User: What chemical problem does this site on the DUF2750 domain-containing protein from Colwelliaceae pose for a 66-residue minibinder?

The target sequence is: MTEQDLDTYLDTINEEQRLYALTTSEGDWVVCDSDQDFNDVMPLWADAEQAKSFCVEQWQDYQVGEISLEQFLEEWVGDLNEDNVGIGMNWRLDQVGLELNAIDFAKLLVKAL

The starting binder is: SLRLIDWLDFVRFLKDFYRAGMRAGAEAGMTPEEAMRVLDGILTKALQANYKLKKEIEELNRRLSQ

The two are predicted to dock like this:
């Protein structure tokens, strides 16, 4: 992920005031195994089409869910941090998936506001 | 409740504090990297403290409702 891609990702979230994640067919939010020291990782996108593009192969039955930025910052970040769940930032199939601590991710969002 | 409105005001305050701190650091002769490191540390502590207090308030409220 380039610095320009990160800036675009954060700016889009801030402009549109929402993030996208994946849900199971039962409506549960998707997390996956971490490549680092996190217990799990929650992938998050700024663009619903980017999130949908990840729904292939073993992920084909997942759906895109929208999370308001306000709810994410107020409620989710604290819970994710407490449970040691990392953030998968703007994952794409042709790139190594970056993972970031939830508090560090919240700091990036606060600074981009 | 104070949760929603206060949270938005808190976030805006942290952003403004961060920007003012970067300007003050530059005036004090700090490199951007030095100033960012200090302010990122403060921002981390502020967010963690706020989430911890929120959890403590929720626990207190739960116990008082018993």
């Amino acid at each position: 992920m380039t610095e320009q891609d990160l800036d675009t990702y954060l700016d889009t979230i801030n402009e549109e005031q929402r993030l996208y994640a994946l849900t199971t067919s039962e409506g549960d939010w998707v997390v996956c195994d971490s490549d680092q020291d996190f217990n799990d990782v929650m992938p998050l996108w700024a663009d619903a089409e980017q999130a949908k593009s990840f729904c292939v192969e073993q992920w084909q039955d997942y759906q895109v869910g929208e999370i308001s930025l306000e709810q994410f910052l107020e409620e989710w970040v604290g819970d994710l941090n407490e449970d040691n769940v990392g953030i998968g930032m703007n994952w794409r199939l042709d790139q190594v998936g970056l993972e970031l601590n939830a508090i560090d991710f919240a700091k990036l969002l606060v600074k981009a506001l | 409740s104070l949760r929603l409105i206060d949270w938005l005001d808190f976030v805006r305050f942290l952003k403004d504090f961060y920007r003012a701190g970067m300007r003050a650091g530059a005036e004090a002769g700090m490199t951007p990297e030095e100033a960012m490191r200090v302010l990122d540390g403060i921002l981390t502590k502020a967010l963690q403290a706020n989430y911890k207090l929120k959890k403590e308030i929720e626990e207190l409220n739960r116990r008082l409702s018993q």

Reply: The mostly helical site mixes grease and charge. The target's nonpolar L73, V77, I103, A106 and V110 lie alongside acidic E70, E74, D79 and E82 and basic K107 and K111. The binder's two helices must cover the nonpolar surface without stranding those charges away from water or a partner. All structures and binding effects here are computed, not measured.

User: Indicate whether L47F raises, lowers or preserves binding to the target.

Reply: It raises predicted binding greatly. On the binder's second helix, L47 rests against target K107, whereas F47 reaches L73, V77, I103 and A106. The larger ring plausibly fills that nonpolar patch better. The binder shifts, bringing its L14 against target L73 and V110, although its K15 and Y51 lose hydrogen bonds to the target backbone. This mutant becomes the baseline.

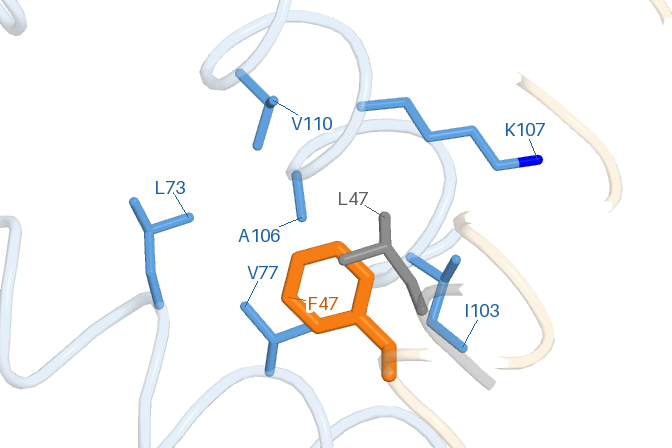
L47F is shown with the old side chain gray, the new one orange, and target L73, V77, I103, A106, K107 and V110 blue. Each close-up shows one of several predicted models, with close polar atoms joined by dashes; only those that persist from model to model count as bonds in the text.

User: Real talk, is L14Y bad news for binding?

Reply: Yes, predicted binding suffers badly. At this first-helix position, both side chains meet target L73 and V110, so the contacts don't explain the drop. Tyrosine may be too bulky or rigid. L14 stays.

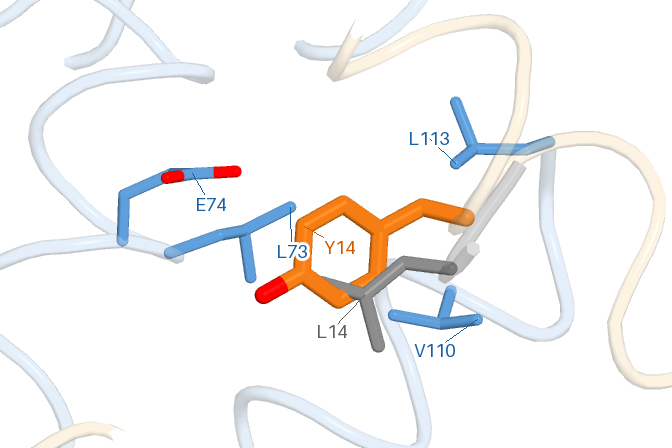
L14Y is shown with target L73, E74, V110 and L113.

User: How would N50Y change the binder's engagement with the target?

Reply: It sharply weakens modelled engagement. N50, on the second helix, hydrogen-bonds to the backbone of target E74, a residue that tyrosine only grazes. The binder also moves, and its L14 leaves target L73 and V110. In this baseline, the ring seems to disturb packing well beyond its own position. N50 stays.

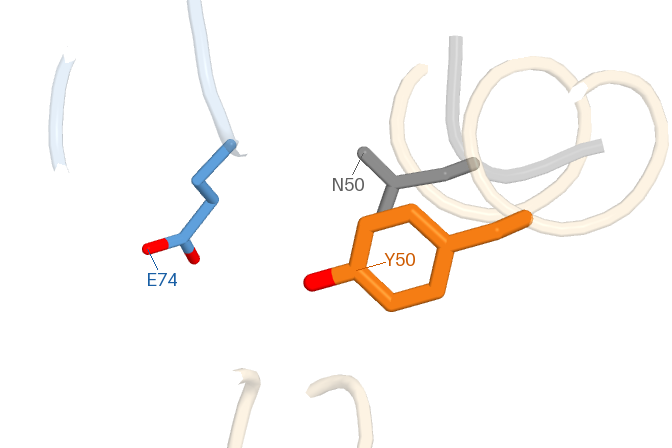
N50Y is shown with target E74.

User: Is L14M/Y51W likely to make the binder stickier?

Reply: No, it is predicted to be far less sticky. In the baseline, binder L14 covers target L73 and V110, while Y51 on the second helix lies against target G78, D79 and E82. The mutant cannot be placed reliably on the target, and neither replacement can be blamed alone. Both are dropped.

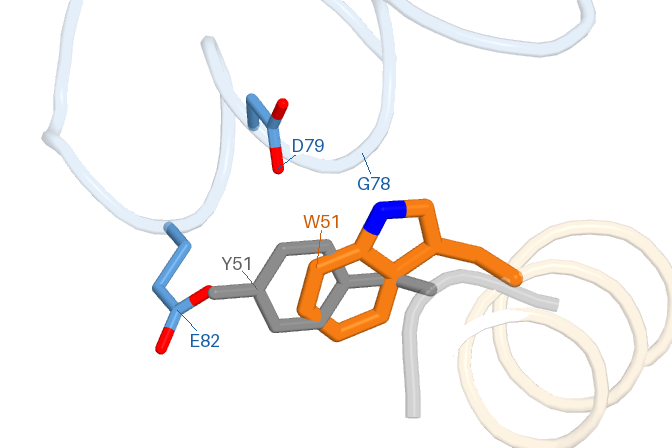
Y51W is shown with target G78, D79 and E82.

User: Say whether N50D hurts or helps binding.

Reply: It hurts, by prediction. The hydrogen bond to target E74's backbone gives way to a glancing contact, and binder F47 loses target L73. Aspartate lacks asparagine's side-chain donor and brings negative charge near a glutamate, either of which could matter. The baseline stands.

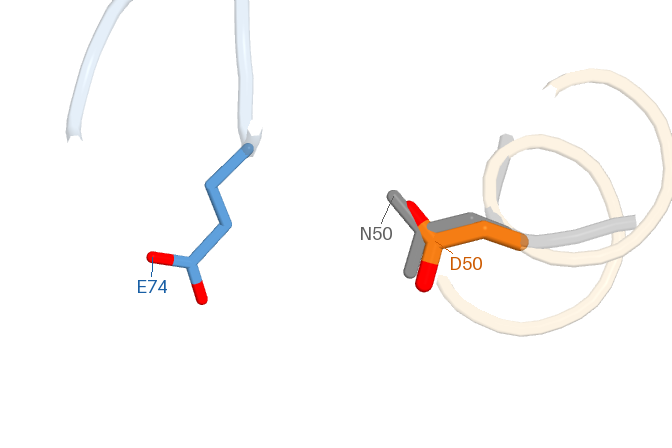
N50D is shown with target E74.

User: Does F10G weaken the interaction?

Reply: Yes, it greatly weakens the computed interaction. F10, on the first helix, only brushes target L73 and E74, and glycine makes no lasting contact. Yet binder L14 loses target L73, and binder K55 loses its salt bridge to D79. Flexible glycine may loosen the helix or remove internal support. F10 stays.

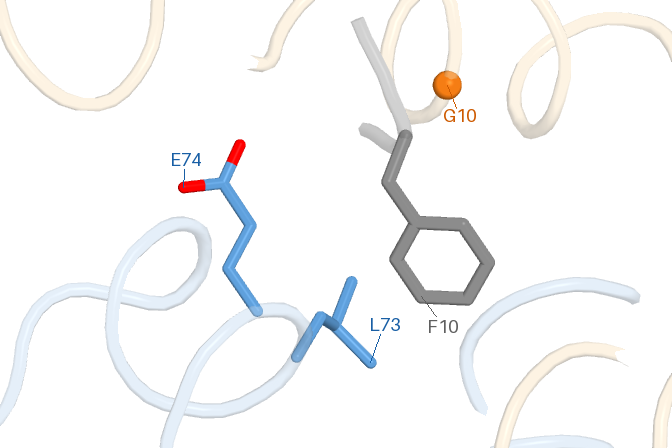
F10G is shown with target L73 and E74.

User: Indicate whether F47I raises, lowers or preserves binding.

Reply: It lowers predicted binding steeply. Isoleucine keeps target I103 and picks up K107, but gives up L73, V77 and A106 as the binder shifts. Like leucine, it appears too small to span the patch, so being nonpolar is probably not enough. F47 stays.

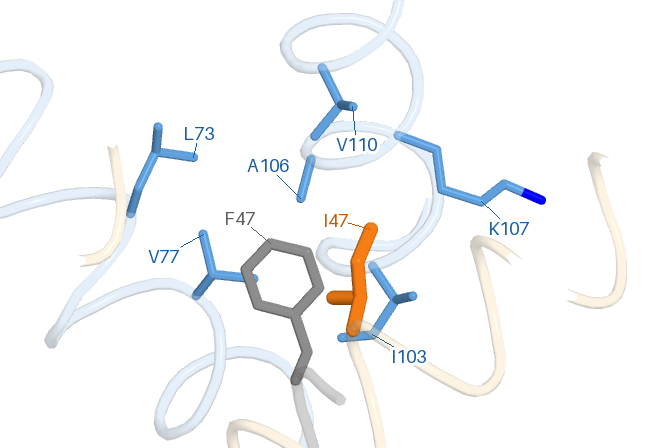
F47I is shown with target L73, V77, I103, A106, K107 and V110.

User: Is N50S bad news for binding?

Reply: Yes, expected binding suffers severely. Serine may be too short to reproduce asparagine's hydrogen bond to target E74's backbone in this baseline, but there is no trustworthy bound arrangement to check that against. N50 is kept.

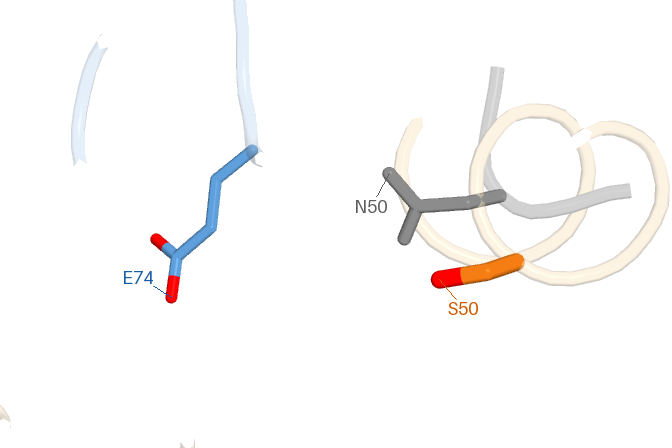
N50S is shown with target E74.

User: How would D6K/L14F change engagement?

Reply: It weakens predicted engagement substantially. Binder position 6, in a loop, holds no steady contact with either side chain. F14 meets target L73 and V110 as leucine does, while binder K55 loses its salt bridge to D79. A poor fit for rings at position 14 would agree with L14Y, but the pair doesn't isolate it. Neither is kept.

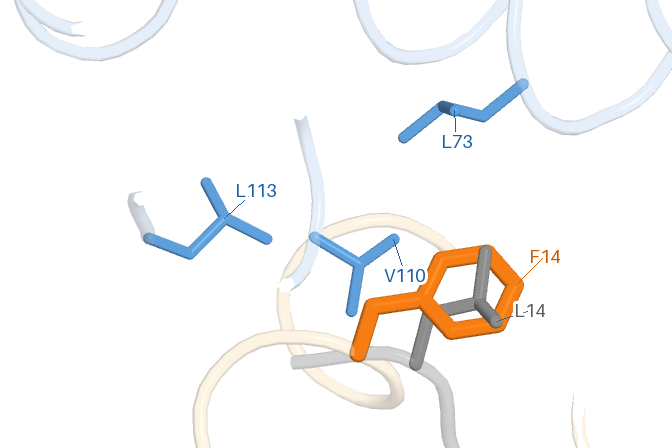
L14F is shown with target L73, V110 and L113.

User: Is W7I/M36D likely to make the binder stickier?

Reply: Yes, it is predicted to be stickier. On the first helix, W7 leans on target E74, whereas I7 has no regular partner. On the second, M36 merely touches target K111, while D36 forms a salt bridge with it. Binder F10 and V11 also take over from L14 against target L73. The charge pairing is a plausible contributor, though credit cannot be divided. Both replacements enter the baseline.

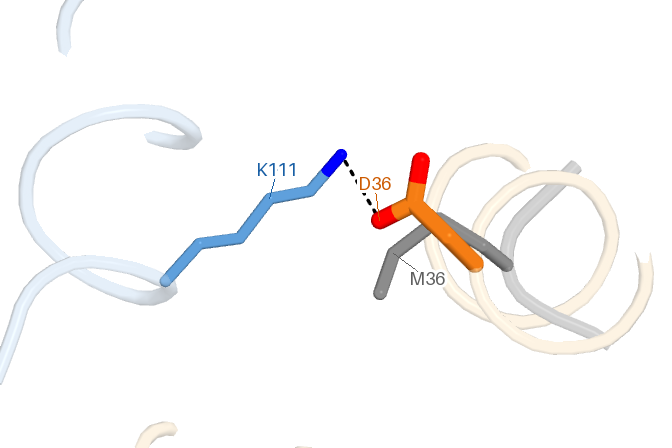
M36D is shown with target K111.

User: Say whether N50Y hurts or helps on this baseline.

Reply: It helps predicted binding. The hydrogen bond to target E74's backbone disappears, and Y50 makes no consistent target contact. The benefit may be indirect: binder I7 replaces F10 against target L73 and E74. Binder D9 also leaves the like-charged target E70, although D6 approaches it. The same replacement fares much worse without W7I/M36D, so its effect depends on the surrounding sequence. Y50 is carried forward.

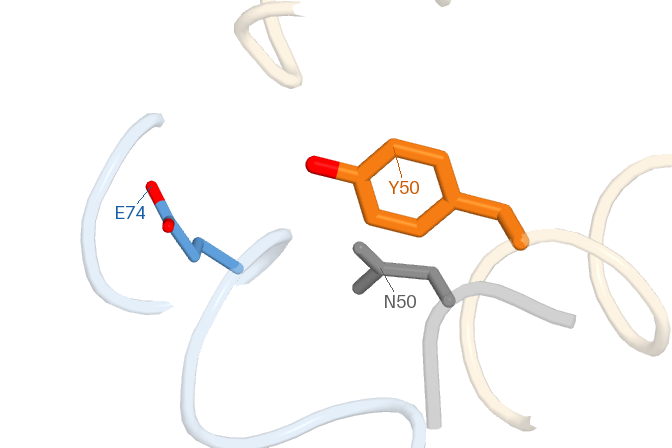
N50Y is shown with target E74.

User: Does D40Y weaken the interaction?

Reply: Yes, the modelled interaction is much weaker. D40, on the second helix, forms salt bridges with both target K107 and K111. Tyrosine still touches both and hydrogen-bonds to target D104's backbone, but a neutral ring apparently cannot make up for the lost charge pairing. D40 stays.

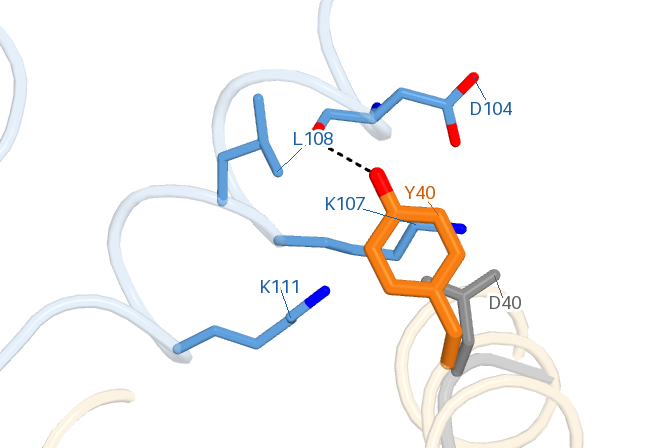
D40Y is shown with target D104, K107, L108 and K111.

User: Indicate whether L14Y raises, lowers or preserves binding on the current baseline.

Reply: It lowers computed binding sharply. Either side chain contacts target V110, but neighbouring binder K15 trades hydrogen bonds to the backbone of L109 and V110 for one to L113. The ring may nudge the first helix out of position. L14 stays.

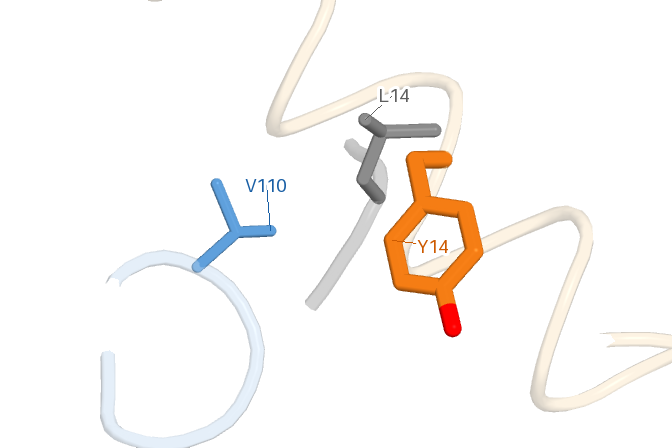
L14Y is shown with target V110.

User: Real talk, is I7F/Y18S bad news?

Reply: Yes, predicted binding suffers heavily. F7 keeps isoleucine's contacts with target L73 and E74. Further along the first helix, serine loses Y18's contact with target K111, and binder L14 comes off V110. Removing a ring from beside lysine's long side chain could be costly, but so could extra bulk at position 7. Both are dropped.

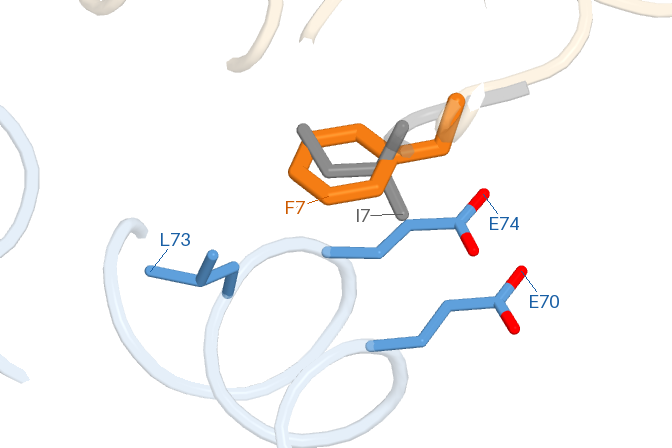
I7F is shown with target E70, L73 and E74.

User: How would T44L change engagement?

Reply: It leaves predicted engagement about unchanged. T44, on the second helix, hydrogen-bonds to target K107, while leucine lies against that residue instead. Lysine offers both a charged tip and a hydrocarbon stem, so the two contacts may be of similar value. The baseline keeps T44.

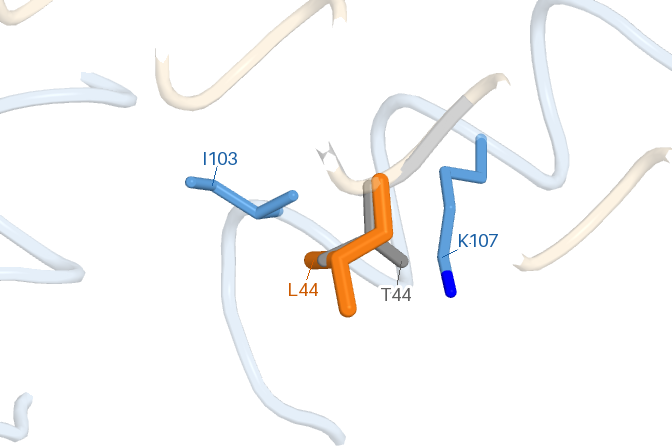
T44L is shown with target I103 and K107.

User: Is L43Q likely to make the binder stickier?

Reply: No, it is expected to be much less sticky. L43, on the second helix, nestles against target K107, V110 and K111. Glutamine retains only K107, and binder L14 loses V110 as well. A polar amide probably suits the valine and lysine stems poorly. L43 stays.

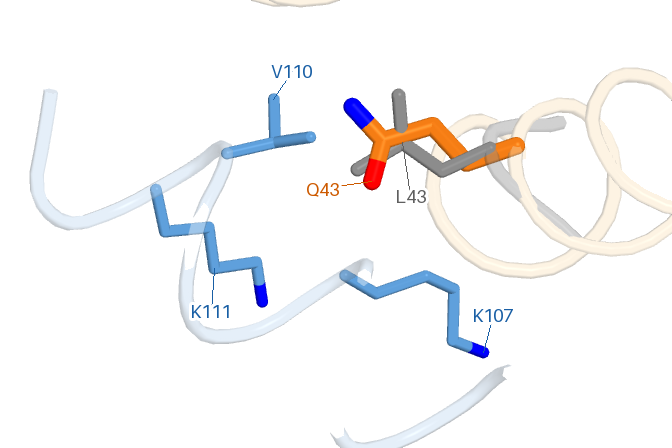
L43Q is shown with target K107, V110 and K111.

User: Say whether L8G hurts or helps binding.

Reply: Neither, as predicted binding is about the same. L8, on the first helix, touches target E70, and glycine gives that up. Binder R19 gains a hydrogen bond to target K111's backbone, while binder K15 loses one to V110. Leucine's contact with the glutamate seems dispensable, but the baseline keeps L8.

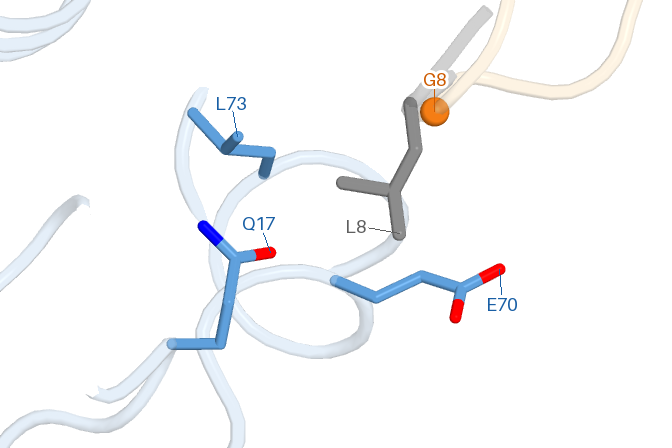
L8G is shown with target Q17, E70 and L73.

User: Which design comes out best overall?

Reply: The W7I/M36D/L47F/N50Y mutant does. It is predicted to bind far better than the start, with a confidently modelled interface.

Its sequence is: SLRLIDILDFVRFLKDFYRAGMRAGAEAGMTPEEADRVLDGILTKAFQAYYKLKKEIEELNRRLSQ

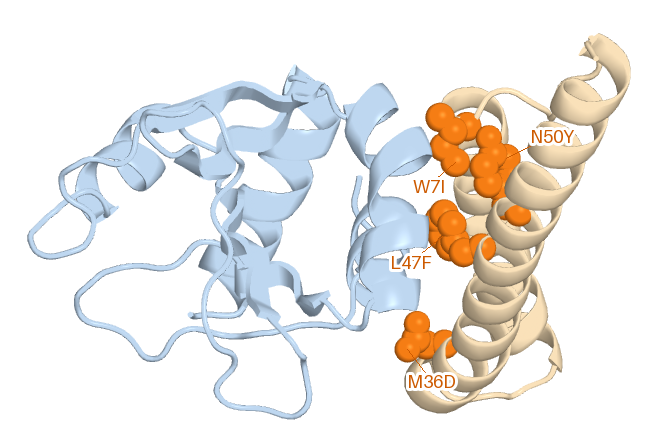
The final complex shows the target in pale blue, the binder in pale orange, and side chains that differ from the start as orange spheres.

User: What does this target want from a binder?

Reply: The predictions favor a well-fitted nonpolar centre. Binder position 47 does best with phenylalanine, which ends up against target I103, A106, K107 and V110. Leucine suits binder positions 14 and 43, both against target V110.

Around that centre, they favor complementary charges: binder D40 with target K107 and K111, binder D36 with K111, and binder K55 with D79 and E82. Of those, only D40 is varied alone. Binder I7, K15, Y18 and Y51 add packing or hydrogen bonds to the target backbone, though their separate contributions are unknown.

The predictions argue against tyrosine and possibly other rings at binder position 14, smaller aliphatic side chains at 47, a polar amide at 43, glycine at 10, and trading the acid at 40 for a ring. Positions 8 and 44 tolerate the replacements tried. Position 50 favors asparagine before W7I/M36D and tyrosine afterwards, so it is best judged together with the rest of the binder.